Substitutions in an antibody Fv directed at a GIY-YIG domain-containing protein

The target is a GIY-YIG domain-containing protein: MNYTYILRCRDGSLYTGWTNNLEKRLACHNEGKGAKYTRARRPVELAYYETFQTKEEAMRREWEIKRMTRAGKILLIEKQWKSGKK

The starting antibody Fv is: VH: QITLKESGPTLVKPTQTLTLTCSFSGFSVSSDDVQVGWIRQPPGKALEWLALILKDKFKAHTTSLKTRLTISKDTSKNQVVLTMTNMDPVDTATYYCARARHVEFSSSFTFLIWGQGTTVTVSS VL: ELVLTQPPSVSAAPGQKVTISCSGSSSMTDEYLISWYQQLPGTAPKLLIYDYDDRPSGIPDRFSGSKSGTSATLGITGLQTGDEADYYCGTFDTRLGGAVFGGGTELTVL

Modelled complex:
Amino acid sequence: MNYTYILRCRDGSLYTGWTNNLEKRLACHNEGKGAKYTRARRPVELAYYETFQTKEEAMRREWEIKRMTRAGKILLIEKQWKSGKK
Amino acid sequence: QITLKESGPTLVKPTQTLTLTCSFSGFSVSSDDVQVGWIRQPPGKALEWLALILKDKFKAHTTSLKTRLTISKDTSKNQVVLTMTNMDPVDTATYYCARARHVEFSSSFTFLIWGQGTTVTVSS
Amino acid sequence: ELVLTQPPSVSAAPGQKVTISCSGSSSMTDEYLISWYQQLPGTAPKLLIYDYDDRPSGIPDRFSGSKSGTSATLGITGLQTGDEADYYCGTFDTRLGGAVFGGGTELTVL
Repeated sequence: MNYTYILRCRDGSLYTGWTNNLEKRLACHNEGKGAKYTRARRPVELAYYETFQTKEEAMRREWEIKRMTRAGKILLIEKQWKSGKK
Repeated sequence: QITLKESGPTLVKPTQTLTLTCSFSGFSVSSDDVQVGWIRQPPGKALEWLALILKDKFKAHTTSLKTRLTISKDTSKNQVVLTMTNMDPVDTATYYCARARHVEFSSSFTFLIWGQGTTVTVSS
Repeated sequence: ELVLTQPPSVSAAPGQKVTISCSGSSSMTDEYLISWYQQLPGTAPKLLIYDYDDRPSGIPDRFSGSKSGTSATLGITGLQTGDEADYYCGTFDTRLGGAVFGGGTELTVL
């Protein structure tokens, strides 16, 4: 399985990425081994995710989400939270 | 050990369609993770990115030329093909293909290995 | 919209060091990872530095990259006549819709 996700960083900023292992990737970010952006903004928490069969689909979705405004990303997070998906 | 080579016509007339191929050696025909971009350089000018392909589901094109560009992957020939319609003298350039390095777990790329380039002149 | 600006030329003597800057027209933050390419006369570009400061295998450590604020910098020490080339910074990011290159810097070794 492949995932597109949004992290909420310590400073309130949002980081979008993709992975094939969501728990491992979140741990990598919090260990300072994930991305240069999140290293200085730890701890981070998972705020949103979507699941895909292929890495290309997850990468395409990351592309789409990264182009959204902060308000747009927050709407995605809120919609998923209201649906009971974590 | 990985190499790329561009091939195609060296002279094209205005309005014609340019077709360039990028051939690979040093990796498997069945490799689904070959990421290739095309970059051009007019004589004495800067590099200009044109297009990139990952798998069939992930392609990108420079916005200014999007309607003129098509990029595809021919896995049976281990090639990537770039087609550019309605050529104009301003499109005279050296055209490079390059294997992209994917930034781990993101949609960012760096052009790691470049072909030698092929010079295309667009003239009457 | 991100435009990468480089000085058009720099020069230094053999054995000296030189730096080449790359500045974004908008805020160049941690979001945009800068790479550097060397283009020797009559040849294809070659990747020197990726992700601001990482070197691919085979690139000598006299080539270095860094960032400061909104600027990325390529450093070359122990300058050799064979370093005479054009140098380009570049980035590829989904928010840009693809890749952007700087205008290039011509390095002359006197």

Binder residues are labelled HC (heavy chain) or LC (light chain), and unlabelled residues belong to the target. Numbering is sequential along each chain and follows no antibody scheme. All structures are computed, and each effect on binding is judged by scoring the modelled interface, not by measurement.

The site is mostly helical. At the start, HC loops meet Trp18, Arg25 and the stretch from Glu56 to Trp63. The LC also touches Trp63 and sets acidic residues against Lys36, Tyr37 and Arg41. Each round alters the baseline, the best design so far.

Round 1. HC Ala60 to Ser with HC His102 to Phe is predicted to improve binding and becomes the baseline. In CDR-H2, serine only grazes Trp63, where alanine rested. In CDR-H3, phenylalanine gives up histidine's contacts with Trp18 and Met59. These losses do not explain the gain, though new salt bridges from HC Lys55 to Glu56 and LC Glu31 to Lys73 may contribute.

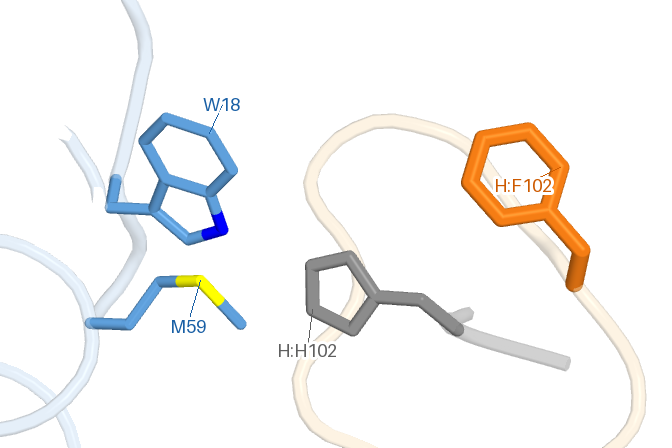
HC His102 to Phe, with the old side chain gray, the new one orange, and target Trp18 and Met59 blue. Dashes in these pictures mark polar contacts in a single prediction; the text follows the consensus of the predictions, so the two can differ.

Round 2. With HC Phe105 to Leu and HC Ser107 to Ala, predicted affinity falls sharply. The CDR-H3 phenylalanine lay against Trp18, Thr19, Asn20 and Arg25, while the serine hydrogen-bonded to Glu62 and Lys66. The variant cannot be placed reliably, so the missing hydroxyl is only one possible cause.

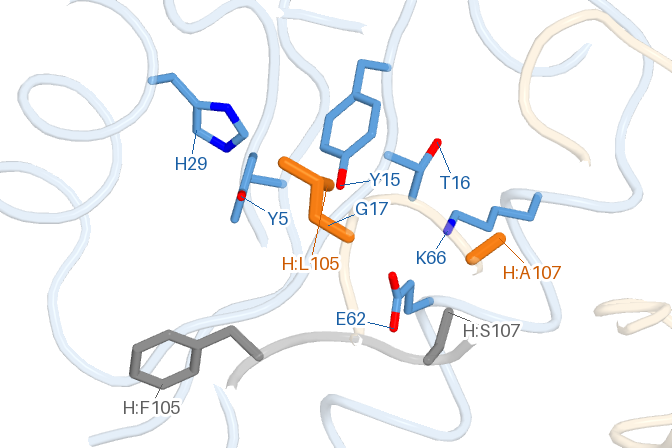
HC Phe105 to Leu and HC Ser107 to Ala, overlaid on the baseline pose near target Tyr15, Glu62 and Lys66.

Round 3. HC Gln35 to Val ranks far higher and is kept. Neither side chain at this CDR-H1 position touches the target steadily, so the effect is probably indirect. The pose shifts: HC Asp32 gains a backbone hydrogen bond to Lys55, HC Ser60 meets Trp63 and HC Phe102 meets Met59, while the salt bridge to Glu56 opens.

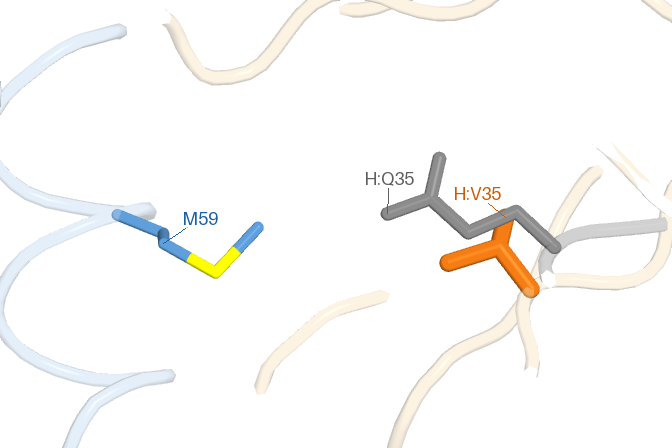
HC Gln35 to Val, with target Met59.

Round 4. HC Phe58 to Lys with LC Arg95 to Glu is far inferior by the score. The CDR-H2 ring covered Met59, Arg60 and Trp63, and the CDR-L3 arginine contacted Arg67. No dependable complex emerges. Placing a charge on a largely nonpolar patch may be costly, but either substitution could be responsible.

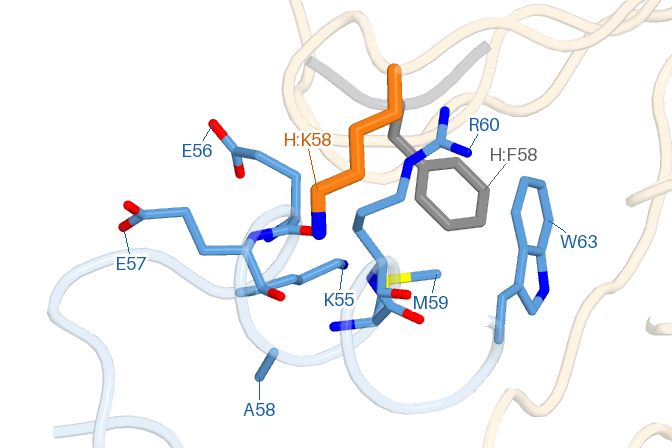
HC Phe58 to Lys, overlaid on the baseline pose near target Met59, Arg60 and Trp63.

Round 5. Predicted affinity rises with HC Phe105 to Asp and LC Asp51 to Asn, and both carry forward. The phenylalanine leaned on Arg25, Lys33 and Gly34, a basic neighbourhood that plausibly suits an acid. Aspartate forms a salt bridge with Arg25, and the HC Glu104 backbone now bonds to the same arginine. LC Asn51 preserves a backbone hydrogen bond to Lys36.

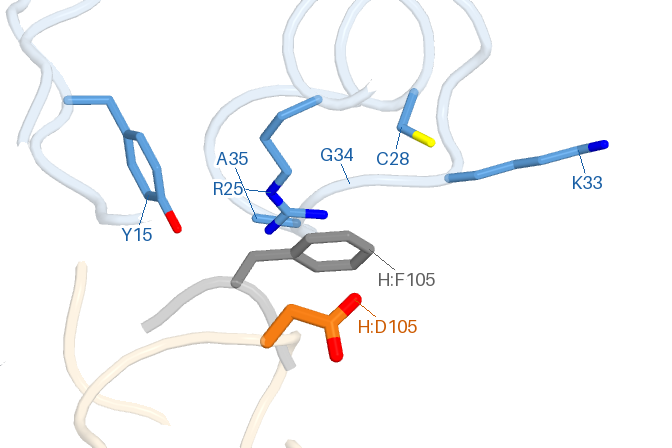
HC Phe105 to Asp, with target Arg25, Lys33 and Gly34.

Round 6. HC Asp32 to Ser leaves predicted binding about the same, and the baseline stands. The hydrogen bond to Lys55 comes from the binder's backbone, which serine supplies equally well.

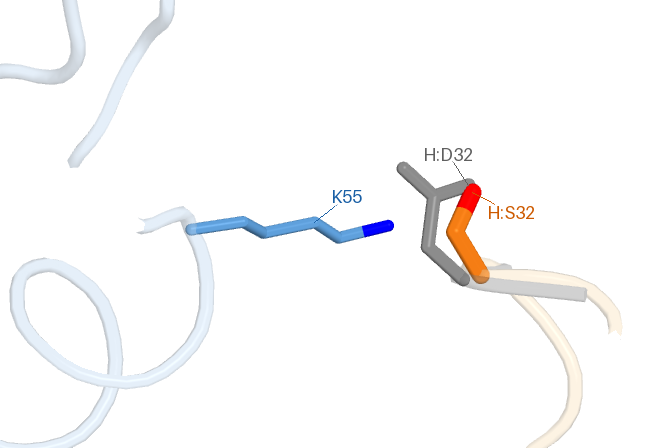
HC Asp32 to Ser, with target Lys55.

Round 7. HC Glu104 to Lys with HC Ser106 to Ile ranks lower. Glutamate touched Ala35 and hydrogen-bonded to Arg25 and the Lys36 backbone. Lysine scarcely reaches Arg25, perhaps because like charges repel. Isoleucine presses a nonpolar group against Glu62, which serine only brushed.

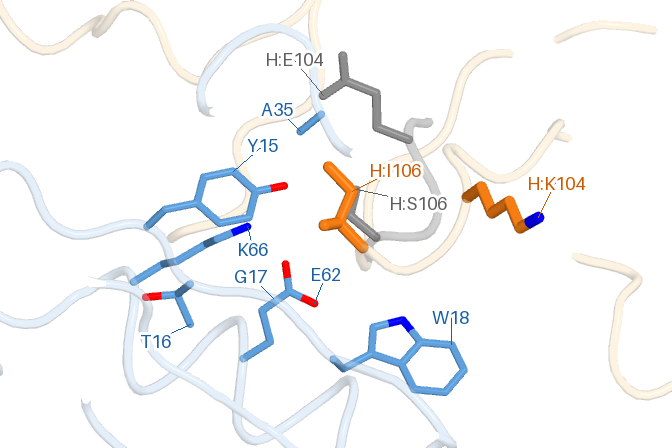
HC Glu104 to Lys and HC Ser106 to Ile, with target Trp18, Ala35 and Glu62.

Round 8. HC Leu52 to Tyr with HC Ser106 to Met is predicted to impair binding severely. Tyrosine loses leucine's faint contact with Trp63. Methionine spreads across Met59, Glu62, Trp63 and Lys66, but HC Phe58 and HC Ser60 leave Trp63, and the Arg25 salt bridge breaks. The added bulk seems to displace more useful contacts.

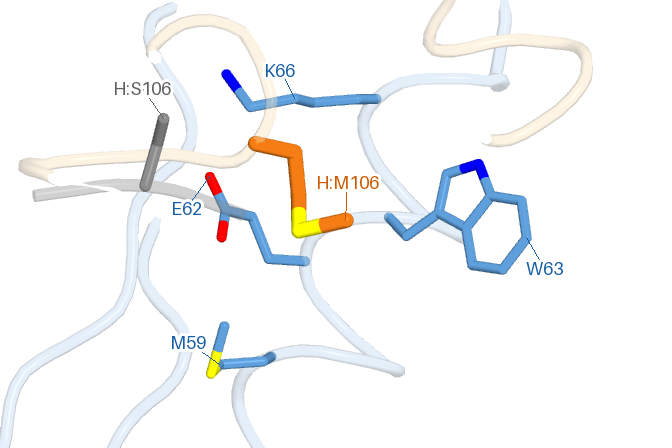
HC Ser106 to Met near target Met59, Glu62, Trp63 and Lys66, with the baseline overlaid on the new pose.

Round 9. HC Val29 to Ile with LC Gly97 to Arg ranks about level and is not kept. HC position 29 makes no lasting contact in either form. Where glycine skimmed Trp63, arginine lies against Trp63 and Arg67, but repulsion from Arg60 and Arg67 may cancel that gain.

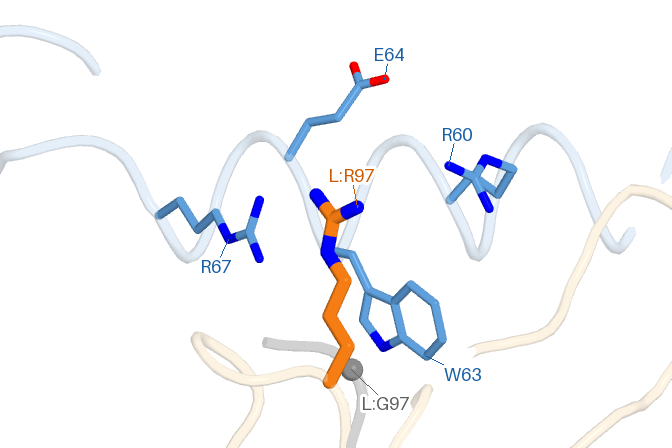
LC Gly97 to Arg, with target Arg60, Trp63 and Arg67.

Round 10. HC Glu104 to Arg lowers predicted affinity steeply. Glutamate's contacts give way to a hydrogen bond with the Lys33 backbone, and LC Asn51 loses its bond to Lys36. The new positive charge sits near Arg25, supporting the repulsion suspected in round 7.

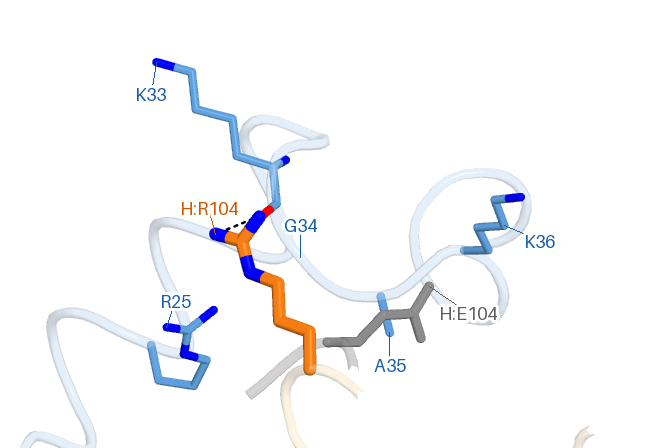
HC Glu104 to Arg, with target Arg25, Lys33 and Lys36.

Round 11. HC Val103 to Asp with LC Thr94 to Asn is less likely to bind, by the model. HC position 103 still has no stable target contact, and asparagine touches Trp63 and Lys66 as threonine did. HC Lys55 slips off Glu56, but the contacts offer no clear explanation.

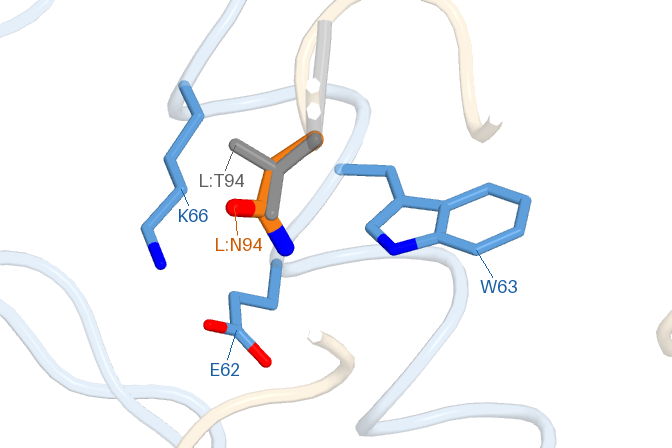
LC Thr94 to Asn, with target Glu62, Trp63 and Lys66.

Round 12. HC Asp32 to Glu with HC Ser107 to Arg ranks far lower. The small serine made hydrogen bonds with Met59, Glu62 and Trp63. Arginine forfeits this network and brings its charge close to Lys66, a likely penalty. Glutamate also loses the backbone bond to Lys55.

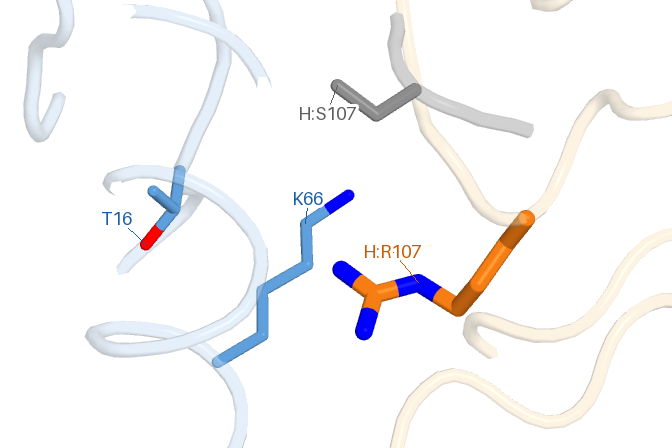
HC Ser107 to Arg near target Thr16 and Lys66, with the baseline overlaid on the new pose.

Round 13. HC Glu104 to Trp is greatly inferior by the score. The indole rests on Arg25, Cys28 and Gly34, but the hydrogen bonds to Arg25 and Lys36 disappear. Since a neutral replacement also fares poorly, glutamate's own charge and bonding appear to matter.

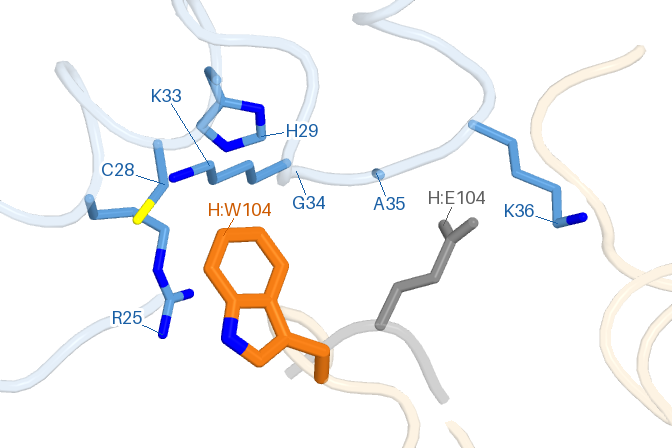
HC Glu104 to Trp, with target Arg25, Cys28, Gly34 and Lys36.

Round 14. HC Leu54 to Tyr with HC Lys55 to Arg is predicted to impair binding. Tyrosine keeps leucine's contact with Met59, and arginine adds a salt bridge to Glu56, which lysine only touched. HC Asp32 trades its backbone bond to target Lys55 for a salt bridge. The contacts leave the decline unexplained.

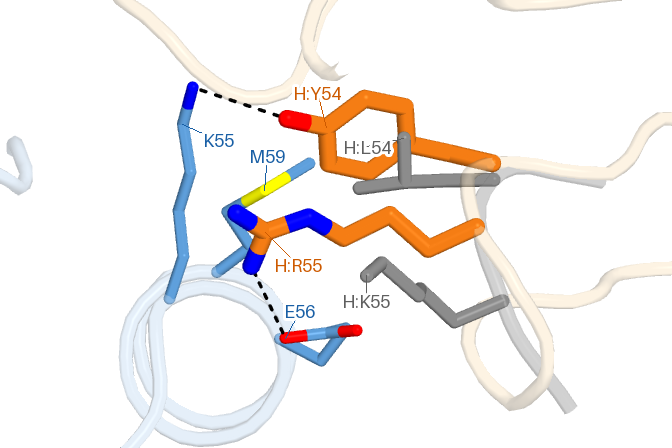
HC Leu54 to Tyr and HC Lys55 to Arg, with target Lys55, Glu56 and Met59.

Round 15. HC Lys55 to Asn with LC Asn51 to Asp is superior by the score and becomes the baseline. The shorter HC side chain adds a hydrogen bond to its Glu56 contact, HC Lys57 joins it against Glu56, and HC Asp32 gains a salt bridge with target Lys55. The restored LC aspartate keeps the backbone bond to Lys36 and may complement its charge. Neither substitution can be credited alone.

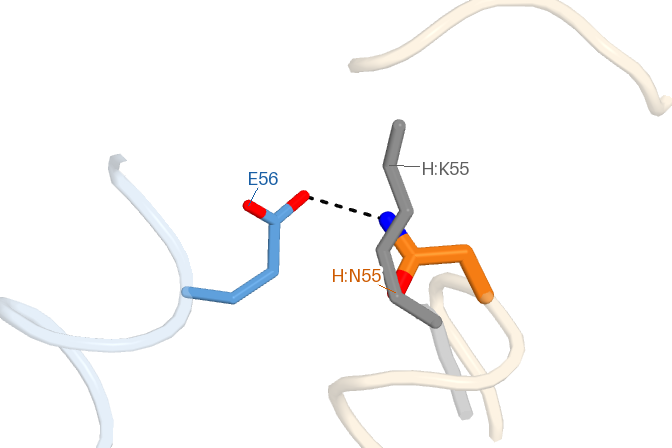
HC Lys55 to Asn, with target Glu56.

Round 16. With HC Asp105 to Glu and HC Ser107 to Arg, predicted affinity falls sharply. Glutamate retains the Arg25 salt bridge, whereas arginine again abandons serine's network and approaches Lys66. As in round 12, arginine is the likelier cause, though it is not tested alone.

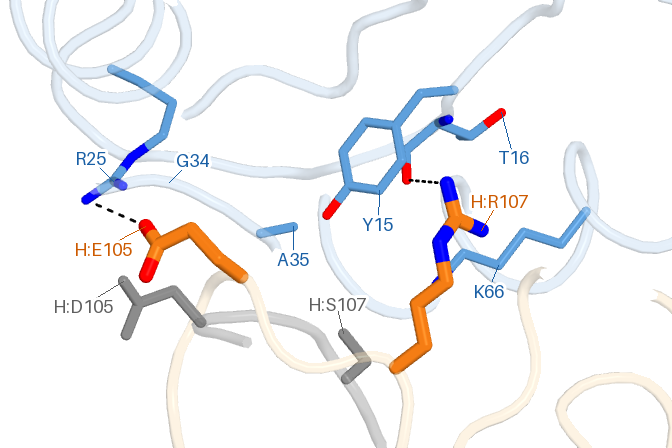
HC Asp105 to Glu and HC Ser107 to Arg near target Tyr15, Arg25 and Lys66, with the baseline overlaid on the new pose.

Round 17. HC Ser60 to Tyr with HC Ser106 to Met is much less likely to bind, by the model. Tyrosine stays on Trp63, and methionine engages Glu62 and Trp63 more than serine did. However, HC Glu104 releases Ala35 and Lys36, and HC Asp105 loses its salt bridge, suggesting that bulk disturbs CDR-H3.

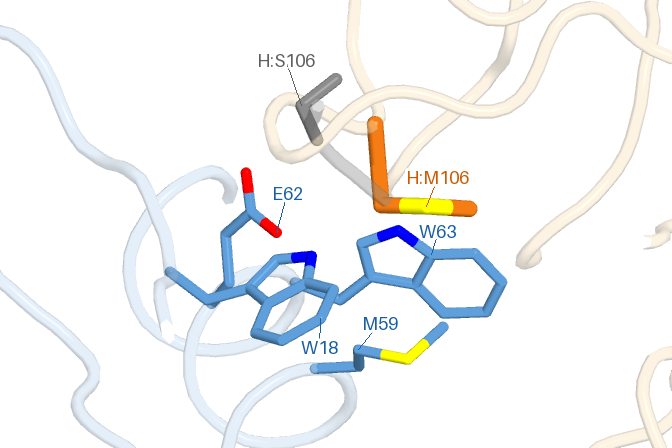
HC Ser106 to Met, with target Trp18, Met59, Glu62 and Trp63.

Round 18. HC Phe58 to Arg with LC Asp54 to Gln ranks far lower. One substitution removes the ring lying on Glu56, Met59, Arg60 and Trp63, and the other removes a charge paired with Lys36. The resulting pose is too uncertain to interpret, and either loss could matter.

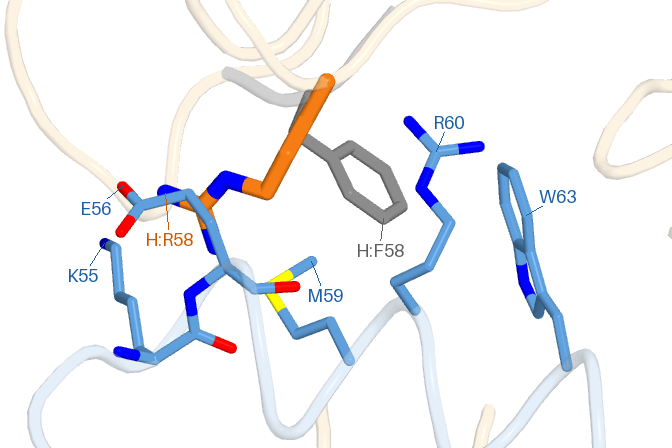
HC Phe58 to Arg, overlaid on the baseline pose near target Glu56, Met59, Arg60 and Trp63.

The best design comes from round 15, ranks far above the start and has a confidently predicted interface. It carries HC Gln35 to Val, HC Lys55 to Asn, HC Ala60 to Ser, HC His102 to Phe and HC Phe105 to Asp: VH: QITLKESGPTLVKPTQTLTLTCSFSGFSVSSDDVVVGWIRQPPGKALEWLALILNDKFKSHTTSLKTRLTISKDTSKNQVVLTMTNMDPVDTATYYCARARFVEDSSSFTFLIWGQGTTVTVSS VL: ELVLTQPPSVSAAPGQKVTISCSGSSSMTDEYLISWYQQLPGTAPKLLIYDYDDRPSGIPDRFSGSKSGTSATLGITGLQTGDEADYYCGTFDTRLGGAVFGGGTELTVL

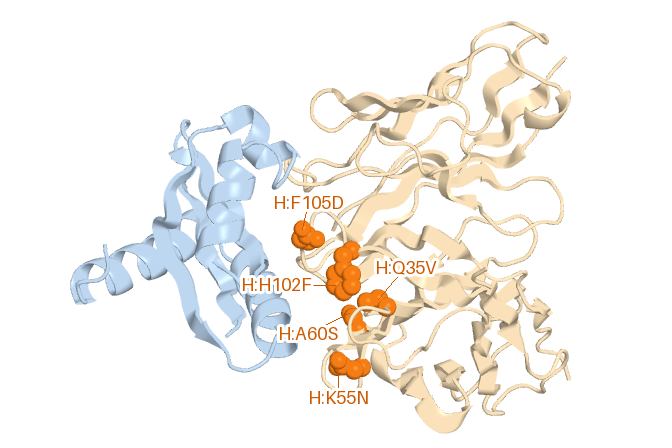
The final complex, with the target pale blue, the binder pale orange and side chains that differ from the start as orange spheres.

The predictions favor acids facing the target's basic surface: HC Glu104 and HC Asp105 near Arg25, LC Asp53 and LC Asp54 at Lys36, and LC Asp30 at Arg41. Around Met59 and Trp63, they favor aromatic HC Phe58 and small, hydrogen-bonding HC Ser107, supported by HC Leu54, LC Phe92 and LC Thr94. HC Asn55 offers a polar partner for Glu56, and HC Val35 appears to help indirectly.

They disfavor basic or bulky residues at HC 104 and, on the weaker evidence of paired substitutions, positive charge at HC 58 or HC 107 and large side chains at HC 106. Extra contact seems to bring little when it displaces established hydrogen bonds and charge pairs.